# Design review: a nanobody against enamine/imine deaminase

Target sequence, enamine/imine deaminase (possibly one domain of it): MTVTHHDSNARMSQITVHNGTVYLAGQVPSDPSADMRGQTEQVLARIDDLLARAGTSKAQLIAAQIWVTSMAEFDQMNAAWDSWVVPGRPPVRAAVEAKLAKPEWKVEIMVTAALPEG

Starting nanobody sequence: ELQLVESGGGLVQAGGSLTVSCAASGRTDGIFSMGWSRQAPGKERELVAGITAVGDIRYADSVKGRFTISRDNAKNTLYLQMNSLKPEDTAMYYCAAIDKEDNIRNFEKVYAYWGQGTQVTVSG

Predicted complex (target, then binder):
């Protein structure tokens, strides 16, 4: 049973795959000058790209952990999320407030997904 | 735009070997995943082997240990080396692919582009 690691540095991998499951590192916005909705859209686009590179998609999401820096902006995050998630196929989700590694980041999202069988 | 053309099919004796190839042309930038599927007469198409953009490889249980998928990125060519062939491997073999844009837009599909297929017939 082999774990594969992709887009790695000495500290971490962006993608790991084991036993039909894809794990992504937490994703953060590339342009933190955007508001919460914009930062969330950037994060979700990055997730789309990484899932695709791993051979899966948001249609196969299992779980999502969301960290936001302010619950006052929670509805803005959900506006981006609700526009992005596949109707009828949402993952399990937790969304909580936390400080992030850089003060300009408003949101971080970490997901897992299943590899498609066919 | 993206086009896939298979070649290398033919008639082979049971226990024999054969390599099929798939040449990709047109819009080849951003190909994320490629694979081989097959369809025998009267049966549904089944995935045989796949390789992702990050290099992860999967095989159907029926071909594990006998078939090897590989990819030459410089030539945009996908290969399927088939060893220890059985009559049950007789099928039309199709190359398939999906690129970045279609993966995101057509997130429910594993592959968006398909070749015309190449026939493999295993006698015996």
């Amino acid at each position: 049973m082999t774990v594969t690691h992709h887009d790695s540095n000495a500290r971490m991998s962006q993608i790991t795959v084991h036993n039909g499951t894809v794990y992504l590192a937490g994703q953060v916005p590339s342009d933190p000058s955007a508001d919460m909705r914009g930062q969330t859209e950037q994060v979700l686009a990055r997730i789309d790209d990484l899932l695709a590179r791993a051979g899966t998609s948001k249609a196969q999401l299992i779980a999502a952990q969301i960290w936001v820096t302010s619950m006052a902006e929670f509805d803005q995050m959900n506006a981006a999320w609700d526009s992005w998630v596949v109707p009828g196929r949402p993952p399990v989700r937790a969304a909580v407030e936390a400080k992030l590694a850089k003060p300009e980041w408003k949101v971080e999202i970490m997901v897992t997904a299943a590899l498609p069988e066919g | 735009e993206l086009q896939l053309v298979e070649s290398g099919g033919g008639l082979v004796q049971a226990g024999g070997s054969l390599t099929v190839s798939c040449a990709a042309s047109g819009r080849t930038d951003g190909i994320f995943s490629m694979g081989w599927s097959r369809q025998a007469p009267g049966k549904e198409r089944e995935l045989v082997a796949g390789i992702t953009a990050v290099g992860d490889i999967r095989y159907a249980d029926s071909v594990k240990g006998r078939f090897t998928i590989s990819r030459d990125n410089a030539k945009n060519t996908l290969y399927l080396q088939m060893n220890s062939l059985k009559p049950e491997d007789t099928a039309m073999y199709y190359c398939a692919a999906i690129d970045k844009e279609d993966n995101i837009r057509n997130f429910e599909k594993v592959y968006a582009y398909w070749g015309q297929g190449t026939q493999v017939t295993v006698s015996g």

The site on the target includes a helix running through Asp48 to Ala54, the following loop from Gly55 to Ala59, a strand bearing Thr4 and His6, the loop around Val86, and the tail from Leu115 to Gly118. The nanobody meets it mainly with its three binding loops, CDR1, CDR2 and CDR3. Residues are numbered sequentially along each chain, not by an antibody scheme.

All structures and outcomes here are computed predictions, and none has been tested experimentally.

## 1. Arg58 to Lys and Phe107 to Leu

Following Arg58 to Lys in CDR2 and Phe107 to Leu in CDR3, the complex shows greatly impaired predicted binding. In the starting design, Arg58 lies against target Leu115 and hydrogen-bonds to the Pro116 backbone. Phe107 rests on target Lys58 and Val86, with a backbone hydrogen bond to Ser57.

The mutant cannot be placed reliably on the target, and neither replacement can be blamed alone. The starting design remains the running best.

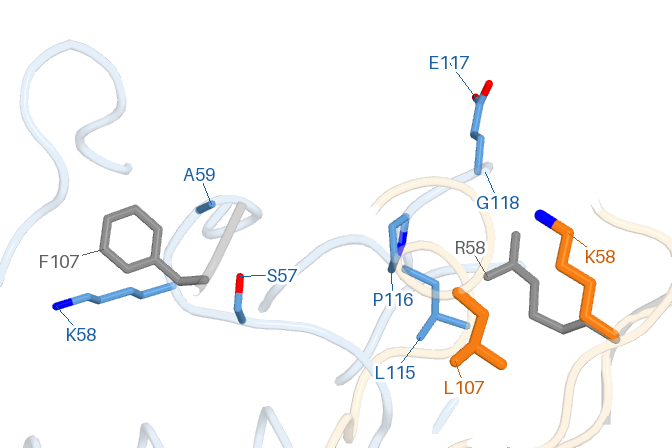
Arg58 to Lys and Phe107 to Leu, overlaid on the earlier pose near target Ser57, Lys58, Leu115 and Pro116, with old side chains gray, new ones orange and target residues blue. Only one of the repeated predictions is pictured each time, with dashes for its possible hydrogen bonds; the text counts only contacts that most of the models share.

## 2. Phe32 to Val

Phe32 to Val in CDR1 yields a binder predicted to grip the target more firmly than the running best. Both side chains sit against Ala52 and Arg53 on the target helix. Since the partners are the same, the smaller valine may simply fit this surface more easily. The replacement is carried forward.

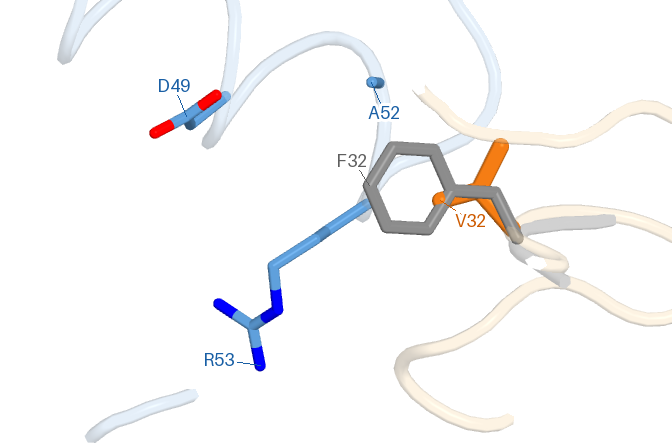
Phe32 to Val beside target Asp49, Ala52 and Arg53.

## 3. Val32 to Tyr

Predicted binding after Val32 to Tyr is reduced. Tyrosine keeps the contacts with target Ala52 and Arg53 and adds a hydrogen bond to Asp49. Both aromatic residues trail valine, which suggests that bulk costs more here than the new bond repays. Val32 stays.

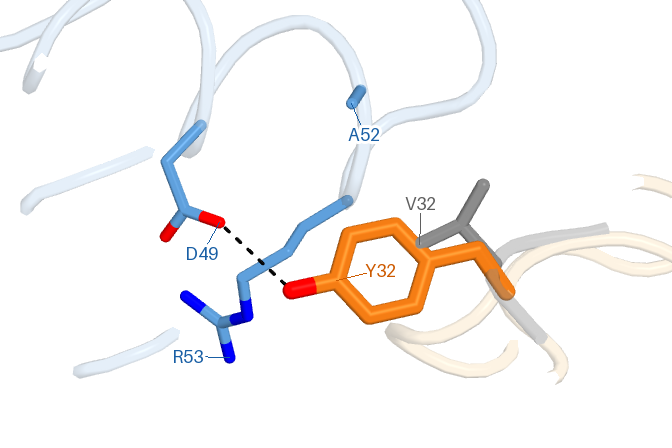
Val32 to Tyr beside target Asp49, Ala52 and Arg53.

## 4. Ser33 to Arg and Val54 to Leu

With Ser33 to Arg in CDR1 and Val54 to Leu in CDR2, the target is predicted to be engaged far better than by the running best. Serine only grazes target Gly55, whereas the longer arginine hydrogen-bonds to its backbone and reaches Pro116. Leu54 still lies against target His6 and Arg53 but loses valine's backbone hydrogen bonds to them.

Nearby, binder Asp56 gains contact with target Val17, and binder Arg58 trades its hydrogen bond to target Pro116 for contacts with Gly20 and Glu117. Broader coverage may explain the gain, though the credit cannot be divided. Both replacements are kept.

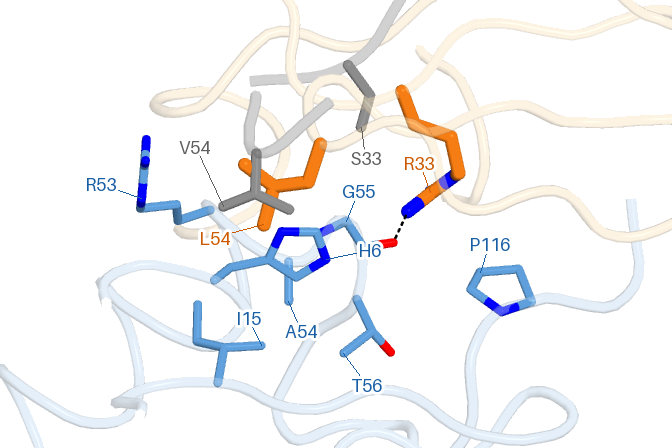
Ser33 to Arg and Val54 to Leu among target His6, Arg53, Gly55 and Pro116.

## 5. Leu54 to Asp

Following Leu54 to Asp, modelled binding is severely impaired. Leucine provides a nonpolar surface for target His6 and Arg53, while the mutant has no dependable bound arrangement. Although the target arginine could offer a salt bridge, stripping water from a carboxylate here is probably too costly. Leu54 stays.

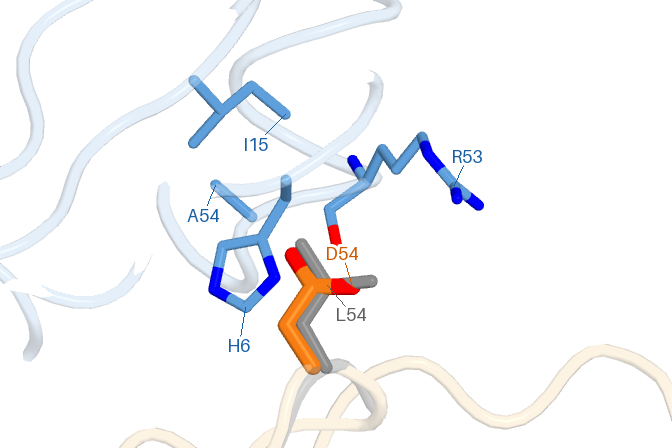
Leu54 to Asp, overlaid on the earlier pose near target His6, Ile15, Arg53 and Ala54.

## 6. Asp56 to His

Asp56 to His in CDR2 yields a binder expected to hold the target less firmly than the running best. Aspartate hydrogen-bonds to both Thr4 and His6 on the target strand. Histidine keeps only the Thr4 bond, while touching target His6, Val17 and Leu115.

Binder Arg58 also loses target Gly20 and Leu115, so the ring may crowd this neighbour as well as giving up a bond. Asp56 is retained.

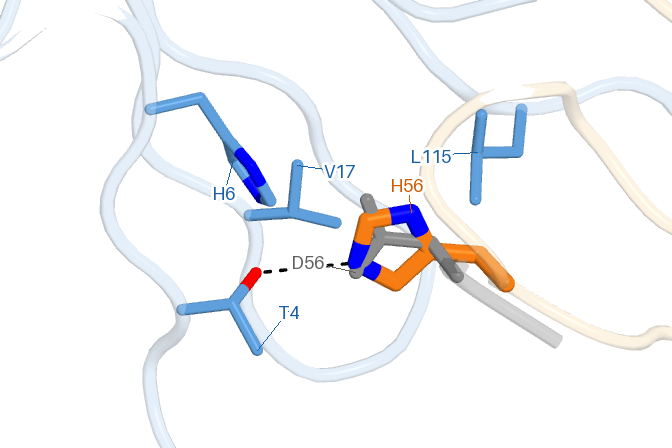
Asp56 to His with target Thr4, His6, Val17 and Leu115.

## 7. Glu108 to Gln

Computed binding after Glu108 to Gln in CDR3 is essentially unchanged. Either side chain merely brushes target Ala59 and Val86, so the charge seems to matter little in this design. A new hydrogen bond from binder Arg58 to the target Leu115 backbone brings no evident benefit. Glu108 stays.

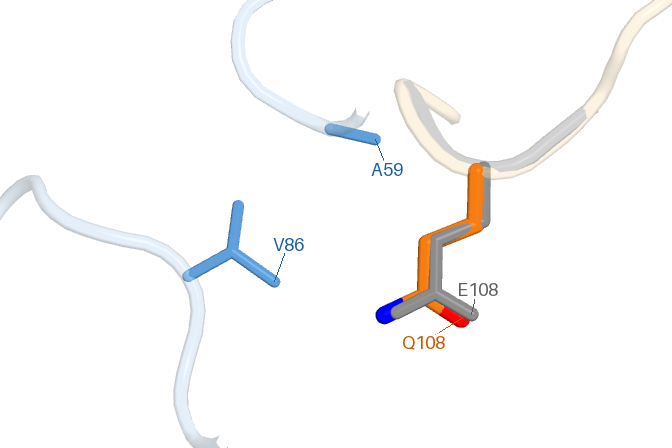
Glu108 to Gln near target Ala59 and Val86.

## 8. Arg33 to Phe and Glu108 to Val

With Arg33 to Phe and Glu108 to Val in place, predicted engagement is far worse than for the running best, and no reliable pose emerges. A phenyl ring cannot reproduce arginine's hydrogen bond to the target Gly55 backbone. Because Glu108 hardly meets the target, position 33 is the likelier cause, but this mutant does not isolate it. Both replacements are dropped.

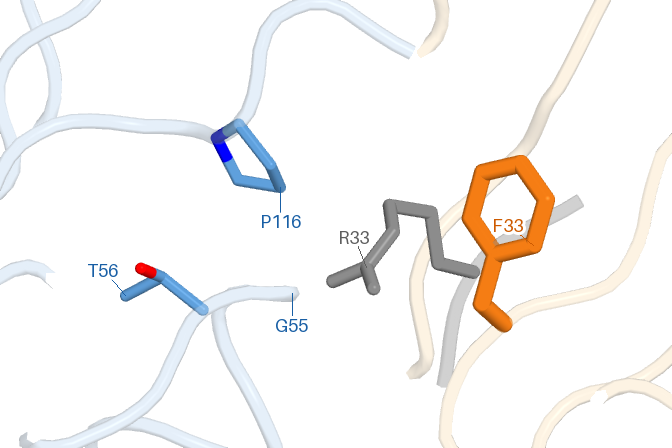
Arg33 to Phe near target Gly55, Thr56 and Pro116.

## 9. Thr52 to Asn

Following Thr52 to Asn in CDR2, the complex shows much weaker predicted binding. Threonine nestles against target Ala54 and Gly55, whereas asparagine hydrogen-bonds to the Ala54 backbone and leaves Gly55.

Neighbouring binder residues gain contacts, but binder Arg33 loses target Pro116, and binder Asp56 loses target Thr4 and Val17. The local gains appear to come at the expense of more useful interactions. Thr52 stays.

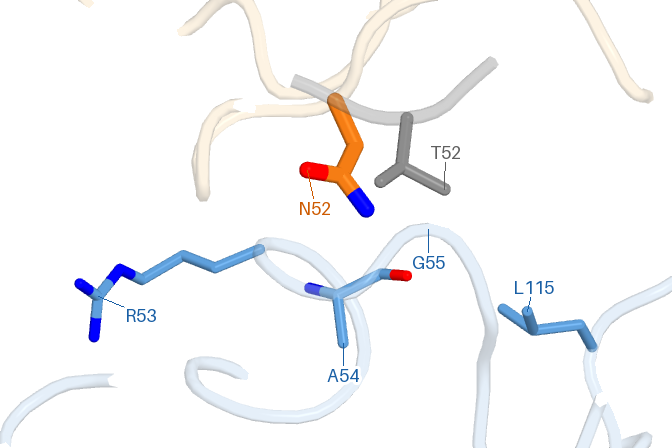
Thr52 to Asn with target Arg53, Ala54, Gly55 and Leu115.

## 10. Gly50 to Ser

Gly50 to Ser in CDR2 yields a binder predicted to grip far less firmly than the running best. Both residues scarcely reach target Gly118, and binder Val110 loses its contact with target Pro116. These contacts do not explain so large a drop, though glycine's small size or backbone freedom may matter. Gly50 is retained.

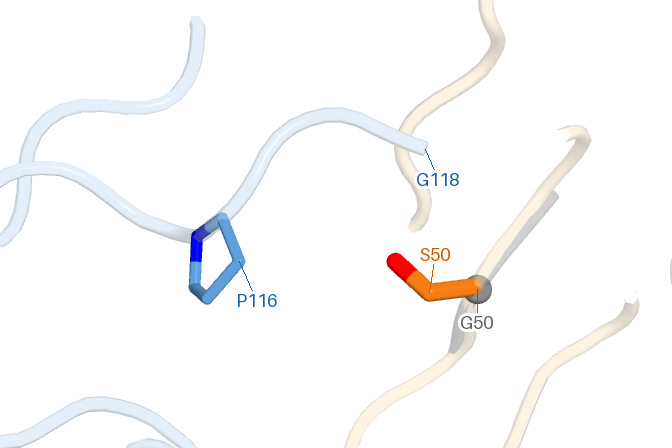
Gly50 to Ser near target Pro116 and Gly118.

## 11. Leu54 to Ile

Modelled binding after Leu54 to Ile is sharply reduced. Isoleucine restores the backbone hydrogen bonds to target His6 and Arg53 and adds contacts with Ile15 and Ala54. However, the pose shifts: binder Asp56 loses its bond to target His6, and binder Arg58 leaves target Gly20 and Leu115.

Isoleucine, like valine, branches next to the backbone, which may seat the loop less favorably. Leu54 stays.

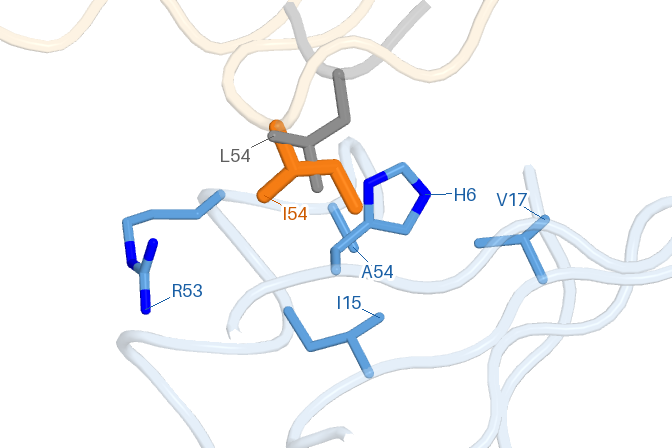
Leu54 to Ile among target His6, Ile15, Val17, Arg53 and Ala54.

## 12. Asn103 to Ala and Phe107 to Pro

With Asn103 to Ala and Phe107 to Pro in CDR3, the target is predicted to be engaged better than by the running best. Ala103 keeps the contact with target Ala52. Pro107 preserves the backbone hydrogen bond to target Ser57 and the packing against Lys58 and Val86.

The visible change is at binder Glu108, which now rests on target Val86 and forms a salt bridge with Arg89. Proline may stiffen the loop in a helpful shape, but neither replacement is tested alone. Both are carried forward.

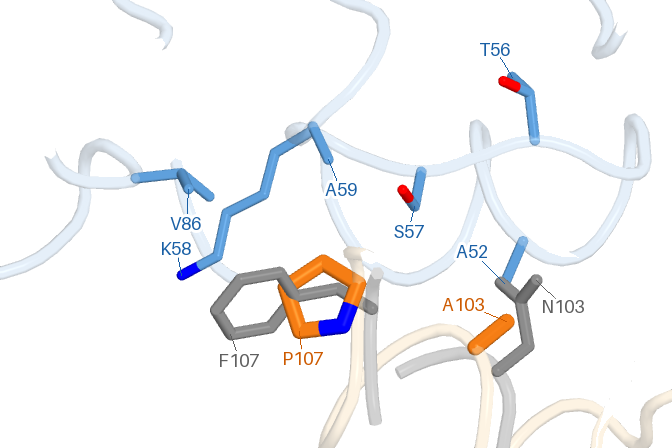
Asn103 to Ala and Phe107 to Pro with target Ala52, Ser57, Lys58 and Val86.

## 13. Leu54 to Ile, alongside Ala103 and Pro107

Following Leu54 to Ile on the new running best, predicted binding is impaired. Both isomers touch target His6, Arg53 and Ala54, and the mutant even adds contacts through CDR3. The contacts do not account for the loss, but the preference for leucine holds in a second background. Leu54 stays.

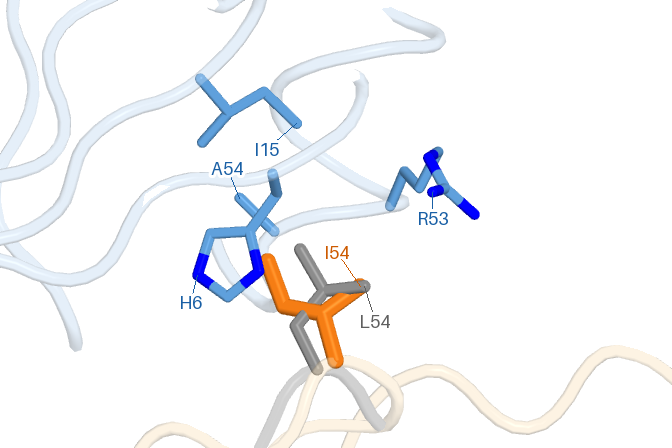
Leu54 to Ile beside target His6, Ile15, Arg53 and Ala54.

## 14. Gly50 to Asn and Leu54 to Ile

Gly50 to Asn with Leu54 to Ile yields a binder expected to grip less firmly than the running best. Asn50 hydrogen-bonds to the backbone of target Gly118, which glycine hardly reaches, and Ile54 makes backbone bonds to target His6 and Arg53.

Meanwhile, binder Arg58 loses target Gly20, Leu115 and Glu117. This resembles mutant 11, leaving the separate effect of Asn50 unknown. Neither replacement is kept.

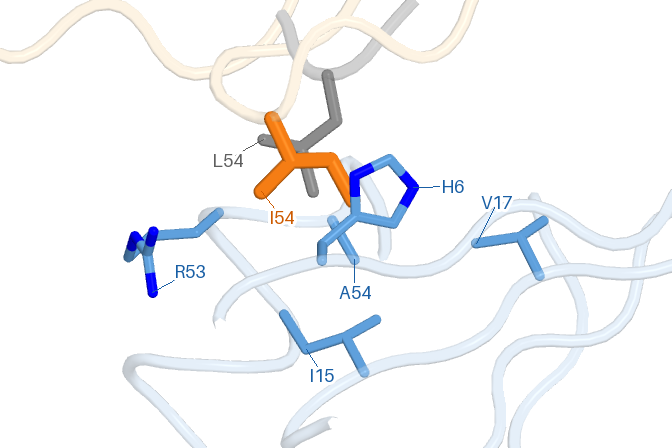
Leu54 to Ile with target His6, Ile15, Val17, Arg53 and Ala54.

## 15. Lys100 to Arg and Glu108 to Leu

Predicted binding after Lys100 to Arg and Glu108 to Leu in CDR3 is about the same. Arg100 preserves the salt bridge to target Asp49, though not lysine's packing against it. Leu108 gives up the salt bridge to target Arg89 but lies against Ala59, Val86 and Arg89. Nonpolar contact may compensate for the lost charge pair, or the two replacements may offset each other. The running best stands.

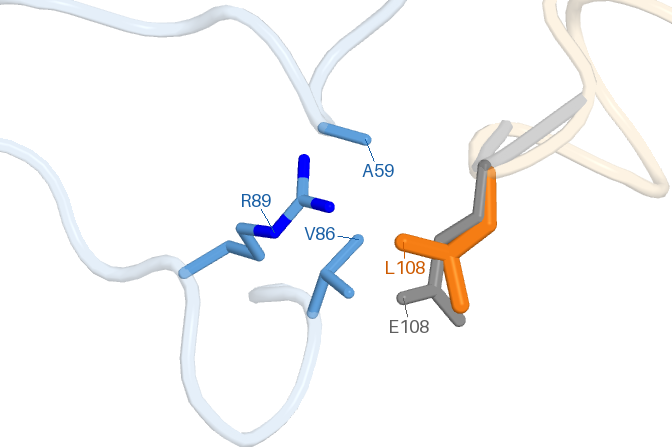
Glu108 to Leu near target Ala59, Val86 and Arg89.

## The best design and what the target wants

Mutant 12 is the best overall, with predicted binding far better than that of the start. It carries Phe32 to Val, Ser33 to Arg, Val54 to Leu, Asn103 to Ala and Phe107 to Pro.

Final sequence: ELQLVESGGGLVQAGGSLTVSCAASGRTDGIVRMGWSRQAPGKERELVAGITALGDIRYADSVKGRFTISRDNAKNTLYLQMNSLKPEDTAMYYCAAIDKEDAIRNPEKVYAYWGQGTQVTVSG

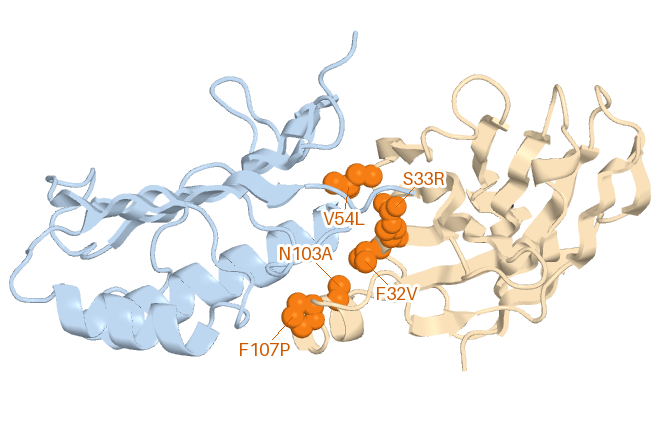
The final complex, with the target pale blue, the binder pale orange and side chains that differ from the start as orange spheres.

In CDR1, the predictions favor a compact nonpolar residue at 32 against the target helix. They also favor a long hydrogen-bond donor at 33, although it is only varied in pairs. In the final complex, Arg33 spans target Gly55 and Pro116 and bonds to the Gly118 backbone.

In CDR2, they favor Gly50, Thr52 and Leu54, with Asp56 bridging target Thr4 and His6, and Arg58 lying along the target's tail. In CDR3, the favored design has a positive charge at 100 facing target Asp49, together with the Ala103 and Pro107 pair. Binder position 108 appears more tolerant.

The predictions argue against aromatics at binder position 32, aspartate or isoleucine at 54, and the larger residues tried at 50, 52 and 56. An added hydrogen bond is a poor guide on this target, especially when binder Asp56 or Arg58 loses contacts in exchange.